The target is an archaeal Rieske (2Fe-2S) protein, or possibly one domain of it: MPFVKIGKTSDVQNRKGRLFIVNGNRVAVFNVNGEFFAIDSRCPHHGIDLAGGYLNGKIVTCPGHGWEFDLETGENVILPVSVRKYNIKSEGGNLLLEI

The starting antibody Fv, numbered sequentially along each chain: VH: EVKLLESGGGLVKPGGSLKLSCTASGITISSSHMSWVRQIPEKRLEWVASISGKNTTKYPDSVAGRFTISRDNVRNILYLQMSSLRSEDTALYYCARGRYFSYWGQGTLVTVSS VL: DIVMTQAAFSNPVTLGTSASISCRSTKSLLRENGINRLYWYLQKPGQSPQLLIYQASNRLSGVPNRFSSSGSGTDFTLRISRVEAEDVGVYYCAQGYESPLTFGGGTKLEIK

The two are predicted to dock like this:
Amino acid sequence: MPFVKIGKTSDVQNRKGRLFIVNGNRVAVFNVNGEFFAIDSRCPHHGIDLAGGYLNGKIVTCPGHGWEFDLETGENVILPVSVRKYNIKSEGGNLLLEI
Amino acid sequence: EVKLLESGGGLVKPGGSLKLSCTASGITISSSHMSWVRQIPEKRLEWVASISGKNTTKYPDSVAGRFTISRDNVRNILYLQMSSLRSEDTALYYCARGRYFSYWGQGTLVTVSS
Amino acid sequence: DIVMTQAAFSNPVTLGTSASISCRSTKSLLRENGINRLYWYLQKPGQSPQLLIYQASNRLSGVPNRFSSSGSGTDFTLRISRVEAEDVGVYYCAQGYESPLTFGGGTKLEIK
């Protein structure tokens, strides 16, 4: 699958997430100390946007009911549920998403 | 349903080595955060290794440099390679899902004795 | 490392009565988002540990509602109302606030 430029690394502040719409997909992109992660932004519980979630290291907490997802795997850290994980990389200040 | 099954435990002399395996169904080990936890007889639980979704490994000081967590993506098996074993490493070793151990295997006993 | 402290034994209880198990940490487990990073496990005789409660207050599916957890920061209590024979075992608390994750020493629930 091809990598698509979705924005710049500066678009996502350190220890924050931001929502991107890429080919109709809602993708939450997170910056964890210069390393980038991308997951489906819709929390499975009620569809709440994970891009606005609280980060602790590589774990995002959904602002709705406190479900936590591992950014490296897309897995909920406790429950047997997951969100889609996307491959993302940074090159020359650009964010590239495999989609 | 997640199921984890450890194997490879046994009796080993101090200074020896042993490799534990954990087979899994209901999860894909290669794309999951996985951990090893040991239980010293009768009481204490201690985390001893983890491997992240991006293959970052972590260990407590008690085993760092002697234990190595790894996995086989094709066979869906998690491993713990133990080296330079000491009597205090005697324990029941569990494979566990996640950094908060949401699922546990049945354990495999490692006994380190002269 | 954060030290988690539990008494080794609970007071023995009569079946059908309540039991309480205490857990204390050397550092607050409360995150800025209001979530306590405290986890409860039960190890029944002859079995591996199983997770009961995550984030100090959430029961896993299949855990009876007679199990509840209270407390915040450094002091936490697991309460079992109407204790049943199947509740016998060792209860461990653990902190997920910082690495390394550490367990309490376990509290054995005993029936009179």

All structures and binding effects described here were inferred by computation, not observed.

## Variant 1: Heavy 97, light 31 and 35

The mutations were heavy R97→H + light R31→I + light I35→A. Heavy R97, in CDR-H3, hydrogen-bonded to the backbone of target N76, I78 and L79. In CDR-L1, R31 grazed target N56, and I35 grazed target T61 and G66.

After these mutations, predicted affinity was far lower, and no reliable complex emerged. Histidine probably could not match arginine's reach toward the backbone carbonyls, although the light-chain changes may also have contributed.

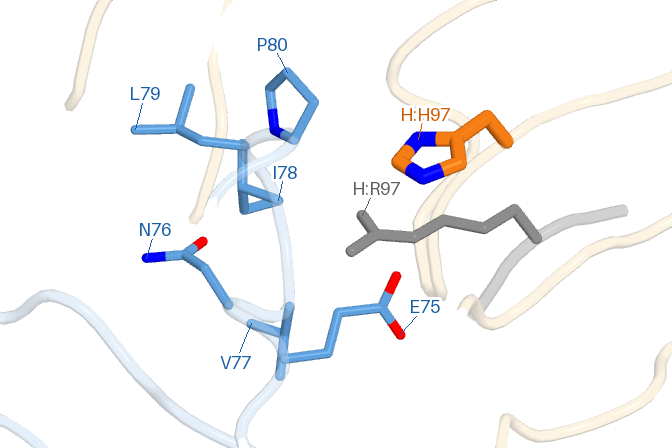
Heavy R97→H beside target residues E75 to P80, with the old side chain gray, the new one orange and the target's residues blue. Throughout, dashed lines are the polar contacts of just the one model drawn; a bond that most other predictions lack is treated as absent in the text.

## Variant 2: Heavy 28

Heavy T28→I replaced a CDR-H1 threonine that had no lasting contact with the target.

The variant was predicted to bind about as strongly as the parent sequence and was not kept. Isoleucine also stayed clear of the target, though heavy Y103 now rested against target P80.

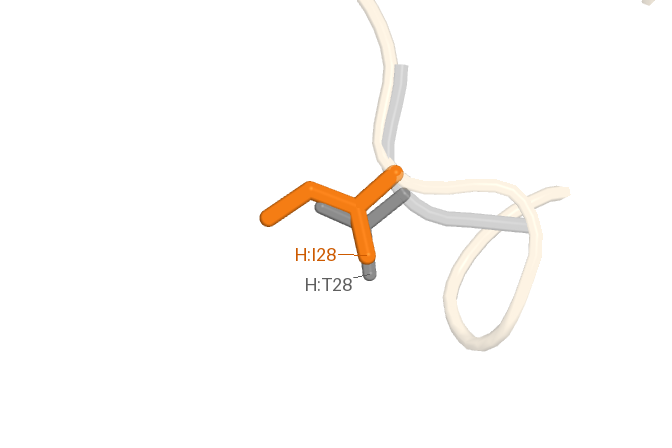
Heavy T28→I, with no target residue near enough to draw.

## Variant 3: Heavy 53 and 97, light 33

This variant combined heavy G53→L + heavy R97→P + light N33→S. The backbone of G53, in CDR-H2, hydrogen-bonded to target E72, R97 held the target's loop backbone, and light N33 lay against target Y54.

The variant was expected to bind far less avidly than the parent sequence. Its placement on the target was uncertain. Proline cannot donate arginine's hydrogen bonds and leucine may have crowded CDR-H2, but neither effect was isolated.

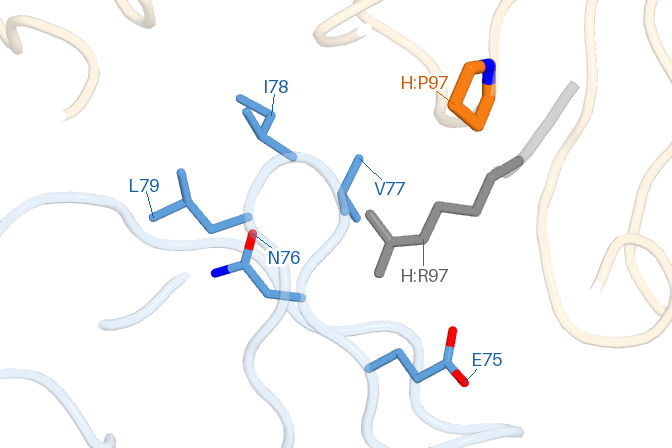
Heavy R97→P beside target E75, N76, V77, I78 and L79.

## Variant 4: Heavy 102

Heavy S102→H changed a small CDR-H3 residue nestled against target I78.

With this mutation, the binder was predicted to bind much less avidly, and no dependable pose was found. Target I78 was also surrounded by heavy Y100, light L51 and light Y54, so there was probably little room for another ring.

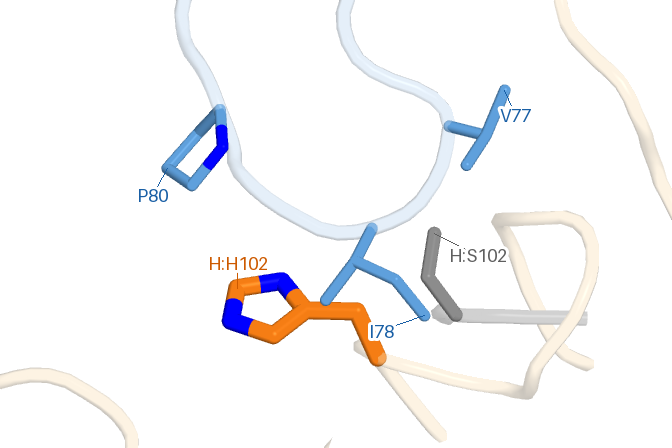
Heavy S102→H beside target V77, I78 and P80.

## Variant 5: Heavy 28, 29 and 33

Heavy T28→I + I29→V + H33→Y all fell in CDR-H1. T28 and I29 had no regular target contacts, while H33 brushed target D70, T73 and E75.

After these mutations, computed affinity was higher, and the variant became the parent sequence. Y33 brushed the same residues, and I28 and V29 remained out of contact, leaving the gain unexplained. Since T28→I alone had been neutral, the other mutations or the combination probably mattered.

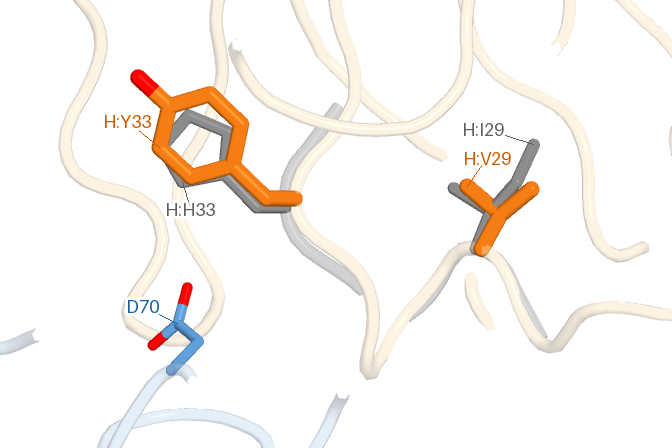
Heavy H33→Y and I29→V, with target D70.

## Variant 6: Heavy 53

Heavy G53→N added a side chain where the binder's backbone hydrogen-bonded to target E72.

Modelled binding was far weaker than for the parent sequence, with no trustworthy arrangement of the complex. Glycine permits close approach and unusual backbone angles. A need for either would fit both this result and the earlier variant containing leucine here.

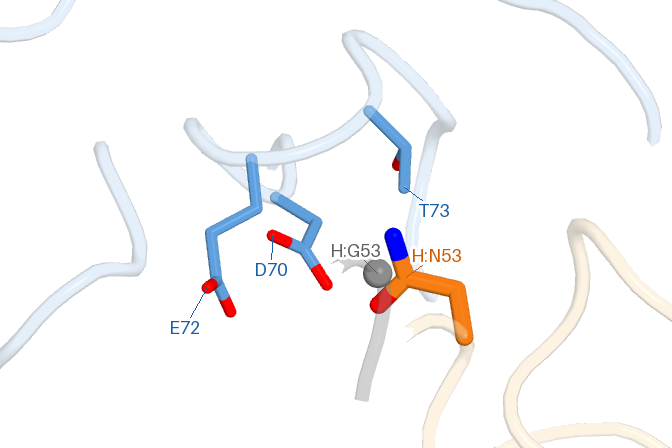
Heavy G53→N beside target D70, E72 and T73.

## Variant 7: Heavy 100 and 103, light 54

The mutations were heavy Y100→G + heavy Y103→F + light Y54→V. Y100 covered target V77 and I78, Y103 skimmed target I78 and P80, and light Y54, a framework residue, pressed against target I78.

The variant was expected to bind far less avidly than the parent sequence and could not be placed reliably. Removing the rings at heavy 100 and light 54 plausibly uncovered the target's hydrophobic loop, though the individual effects could not be separated.

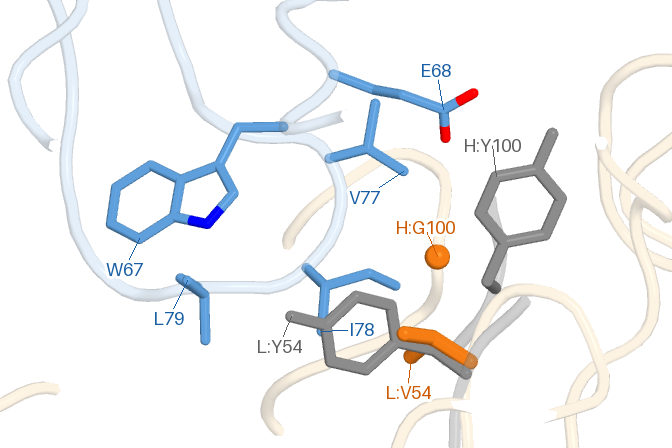
Heavy Y100→G and light Y54→V beside target W67, E68, V77, I78 and L79.

## Variant 8: Heavy 34

Heavy M34→I altered a CDR-H1 residue that did not engage the target.

With this mutation, the binder was predicted to bind more avidly, and it was carried forward. I34 made no steady contact either, but heavy Y103 settled against target P80. That contact had also appeared in neutral variant 2, so it was an incomplete explanation. Position 34 usually faces the domain's core, where isoleucine may have adjusted the support for the loops.

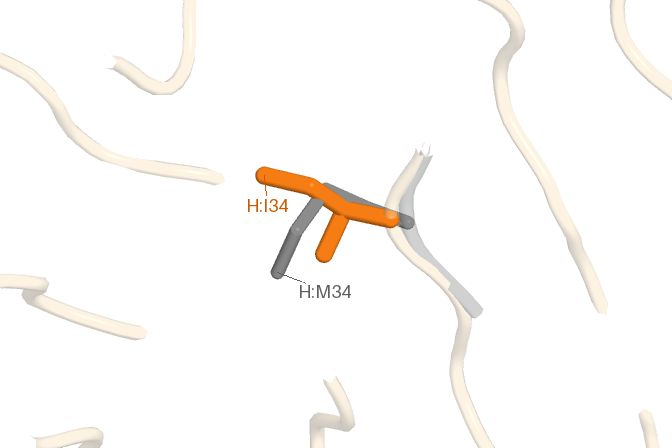
Heavy M34→I, with no target residue within drawing range.

## Variant 9: Heavy 102

Heavy S102→F replaced a serine that now both touched target I78 and hydrogen-bonded to its backbone.

After this mutation, predicted affinity was much lower, and the binding geometry was unresolved. Phenylalanine might seem a good partner for isoleucine, but it adds bulk and lacks the hydroxyl. Together with histidine, it suggested that this site needed a small side chain.

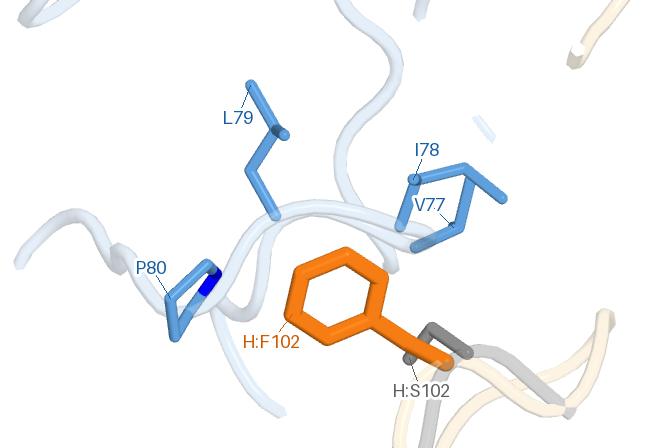
Heavy S102→F laid onto the earlier design's pose, beside target V77, I78, L79 and P80.

## Variant 10: Light 54

Light Y54→N changed only the framework tyrosine lying against target I78.

The variant was computed to bind far less strongly than the parent sequence, and no convincing complex formed. Short, polar asparagine probably could not replace the ring's broad nonpolar face. Valine in variant 7 had lacked that breadth too.

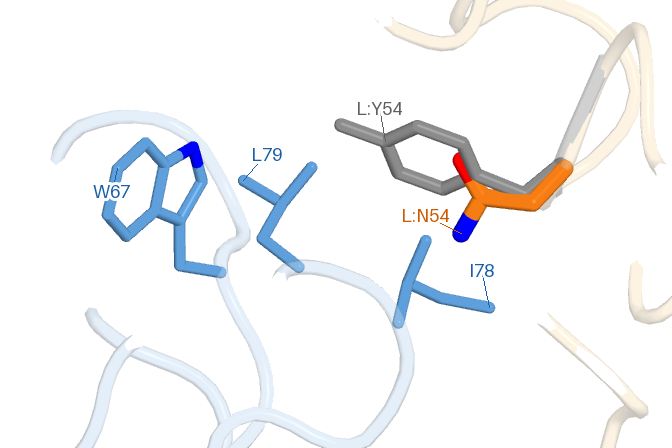
Light Y54→N laid onto the earlier design's pose, beside target W67, I78 and L79.

## Variant 11: Heavy 52 and 100, light 55

This variant combined heavy S52→K + heavy Y100→W + light Q55→Y. S52 hydrogen-bonded to target E72, Y100 covered target V77 and I78, and Q55, in CDR-L2, hydrogen-bonded to target E68.

The variant was expected to bind much less avidly than the parent sequence, and its position remained uncertain. Lysine complements glutamate in charge and tryptophan preserves aromatic character, but every substitution added bulk. Crowding at any of these sites could have been responsible.

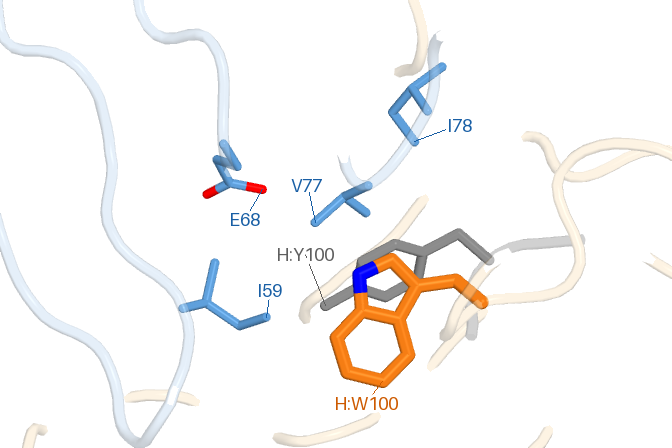
Heavy Y100→W beside target I59, E68, V77 and I78.

## Variant 12: Heavy 100

Heavy Y100→I exchanged the ring over target V77 and I78 for a branched aliphatic side chain.

With this mutation, the binder was predicted to bind far less avidly and had no well-defined pose. Hydrophobicity alone was apparently insufficient. Tyrosine's particular size and shape probably mattered, consistent with the variants containing glycine and tryptophan.

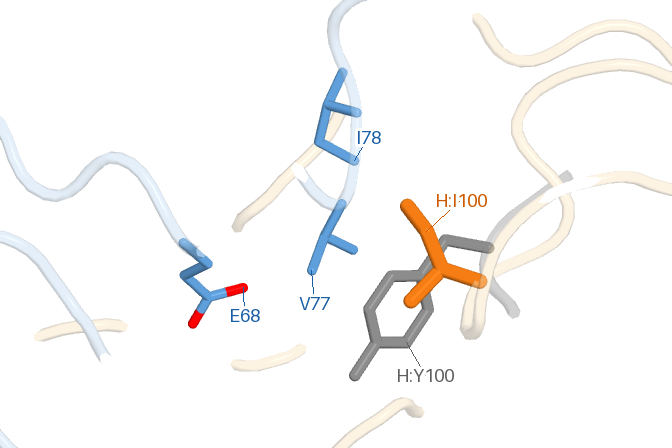
Heavy Y100→I beside target E68, V77 and I78.

## Variant 13: Heavy 31, 32 and 55

The mutations were heavy S31→N + S32→P + N55→G. In CDR-H1, S31 grazed target T73 and S32 hydrogen-bonded to target E75. N55, in CDR-H2, stood apart from the target.

After these mutations, predicted affinity was higher, making this the new parent sequence. N31 still grazed T73, G55 made no contact, and P32 only brushed E75. However, heavy V29 now lay against target T73 and E75, and heavy R97 formed a salt bridge with E75. Subtle loop reshaping may have more than repaid the lost hydrogen bond, though no single mutation could be credited.

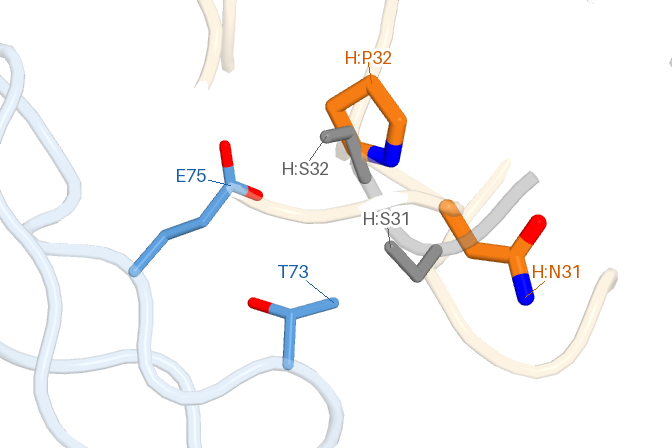
Heavy S32→P and S31→N beside target T73 and E75.

## Variant 14: Heavy 28

Heavy I28→N replaced an isoleucine that by now lightly touched target P80 and S82.

Modelled binding was far weaker than for the parent sequence. N28 made no steady contact. The backbone hydrogen bonds from heavy Y33 to target E75 and from heavy K54 to target E72 disappeared, as did the contact of heavy Y103 with target P80. The effect was therefore probably indirect. Threonine and isoleucine, interchangeable earlier, are both beta-branched and may have supported a loop shape that asparagine did not.

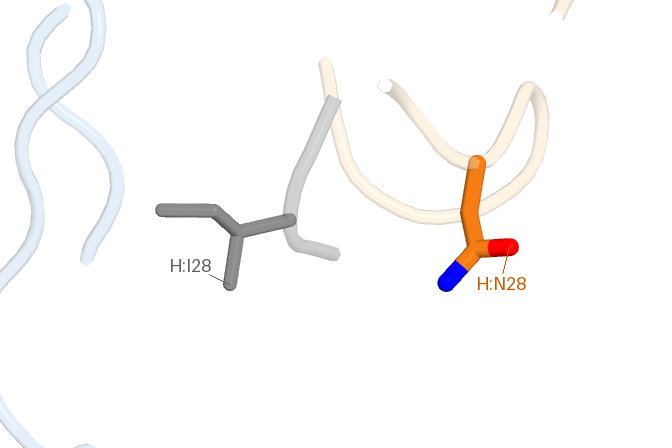
Heavy I28→N, with the old binder laid onto the new pose and no target residue close enough to draw.

## Variant 15: Heavy 28, 33 and 97

This variant combined heavy I28→T + Y33→T + R97→S. I28 skimmed target P80 and S82, and the backbone of Y33 hydrogen-bonded to target E75. R97 paired with E75 and bonded to the backbone of target N76, I78 and L79.

The variant was expected to bind far less avidly than the parent sequence. It adopted a different pose, with T28 and S97 out of contact. T33 now lay against target W67 and I78 and hydrogen-bonded to target E68. Losing the arginine plausibly released the original pose, although it was never mutated alone.

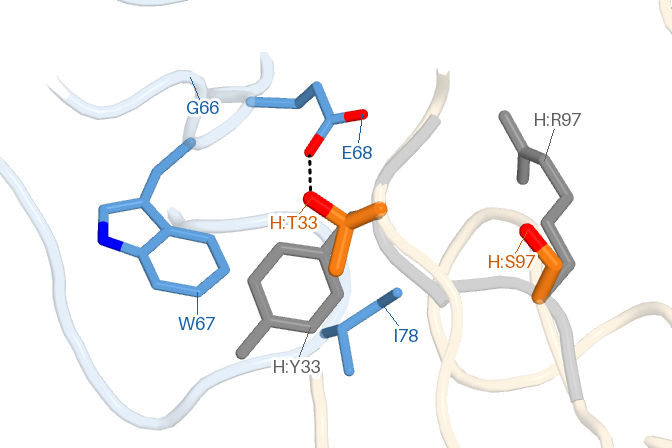
Heavy R97→S and Y33→T, with the old binder laid onto the new pose, beside target G66, W67, E68 and I78.

## Variant 16: Light 35

Light I35→S changed a CDR-L1 residue that only grazed target T61.

With this mutation, the binder was predicted to bind more avidly, and it was kept. S35 had no steady contact, and light Q55 lost its hydrogen bond to target E68, so the contacts did not account for the gain. Serine may simply have suited a partly exposed position better.

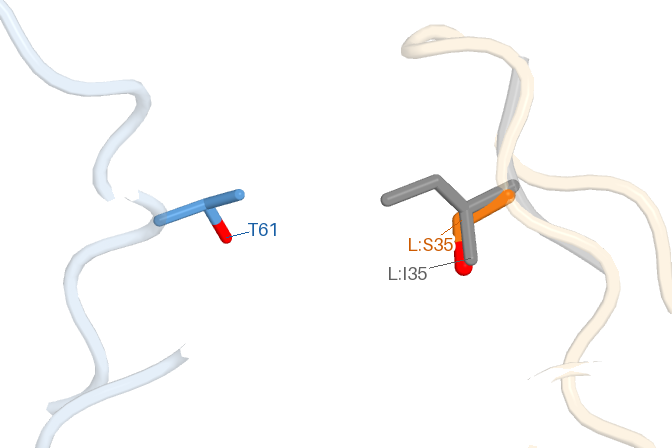
Light I35→S beside target T61.

## The overall best design

Variant 16 was best, with a confidently modelled interface and far stronger predicted binding than the starting design. It carried heavy T28→I + I29→V + S31→N + S32→P + H33→Y + M34→I + N55→G, together with light I35→S.

Its sequence was: VH: EVKLLESGGGLVKPGGSLKLSCTASGIIVSNPYISWVRQIPEKRLEWVASISGKGTTKYPDSVAGRFTISRDNVRNILYLQMSSLRSEDTALYYCARGRYFSYWGQGTLVTVSS VL: DIVMTQAAFSNPVTLGTSASISCRSTKSLLRENGSNRLYWYLQKPGQSPQLLIYQASNRLSGVPNRFSSSGSGTDFTLRISRVEAEDVGVYYCAQGYESPLTFGGGTKLEIK

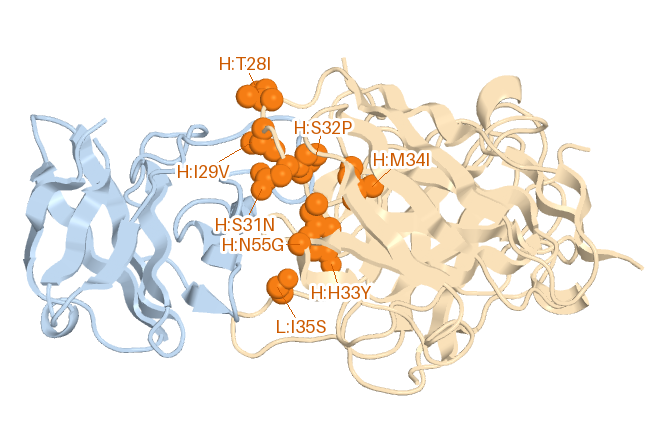
The whole final complex, with the target pale blue, the binder pale orange and side chains that differ from the start as orange spheres.

## What this target wants

The predictions favored a close-fitting enclosure for target V77, I78 and P80. This came from tyrosines at heavy 100, heavy 103 and light 54, leucine at light 51, and a small, hydrogen-bonding serine at heavy 102. Arginine at heavy 97 appeared to anchor the same loop through its backbone and target E75.

The modelled interface also met the target's acidic residues with positive charges: heavy K54 with target E35, heavy R99 with target D70, and light R37 with target E68. These pairings were never tested by mutation. Heavy S52 and G53 provided compact hydrogen-bonding partners for target E72.

The predictions argued against enlarging heavy 53 or 102, replacing the tyrosines at heavy 100 or light 54, placing asparagine at heavy 28 and, less directly, removing heavy R97. They favored preserving this core while adjusting its surroundings, especially CDR-H1.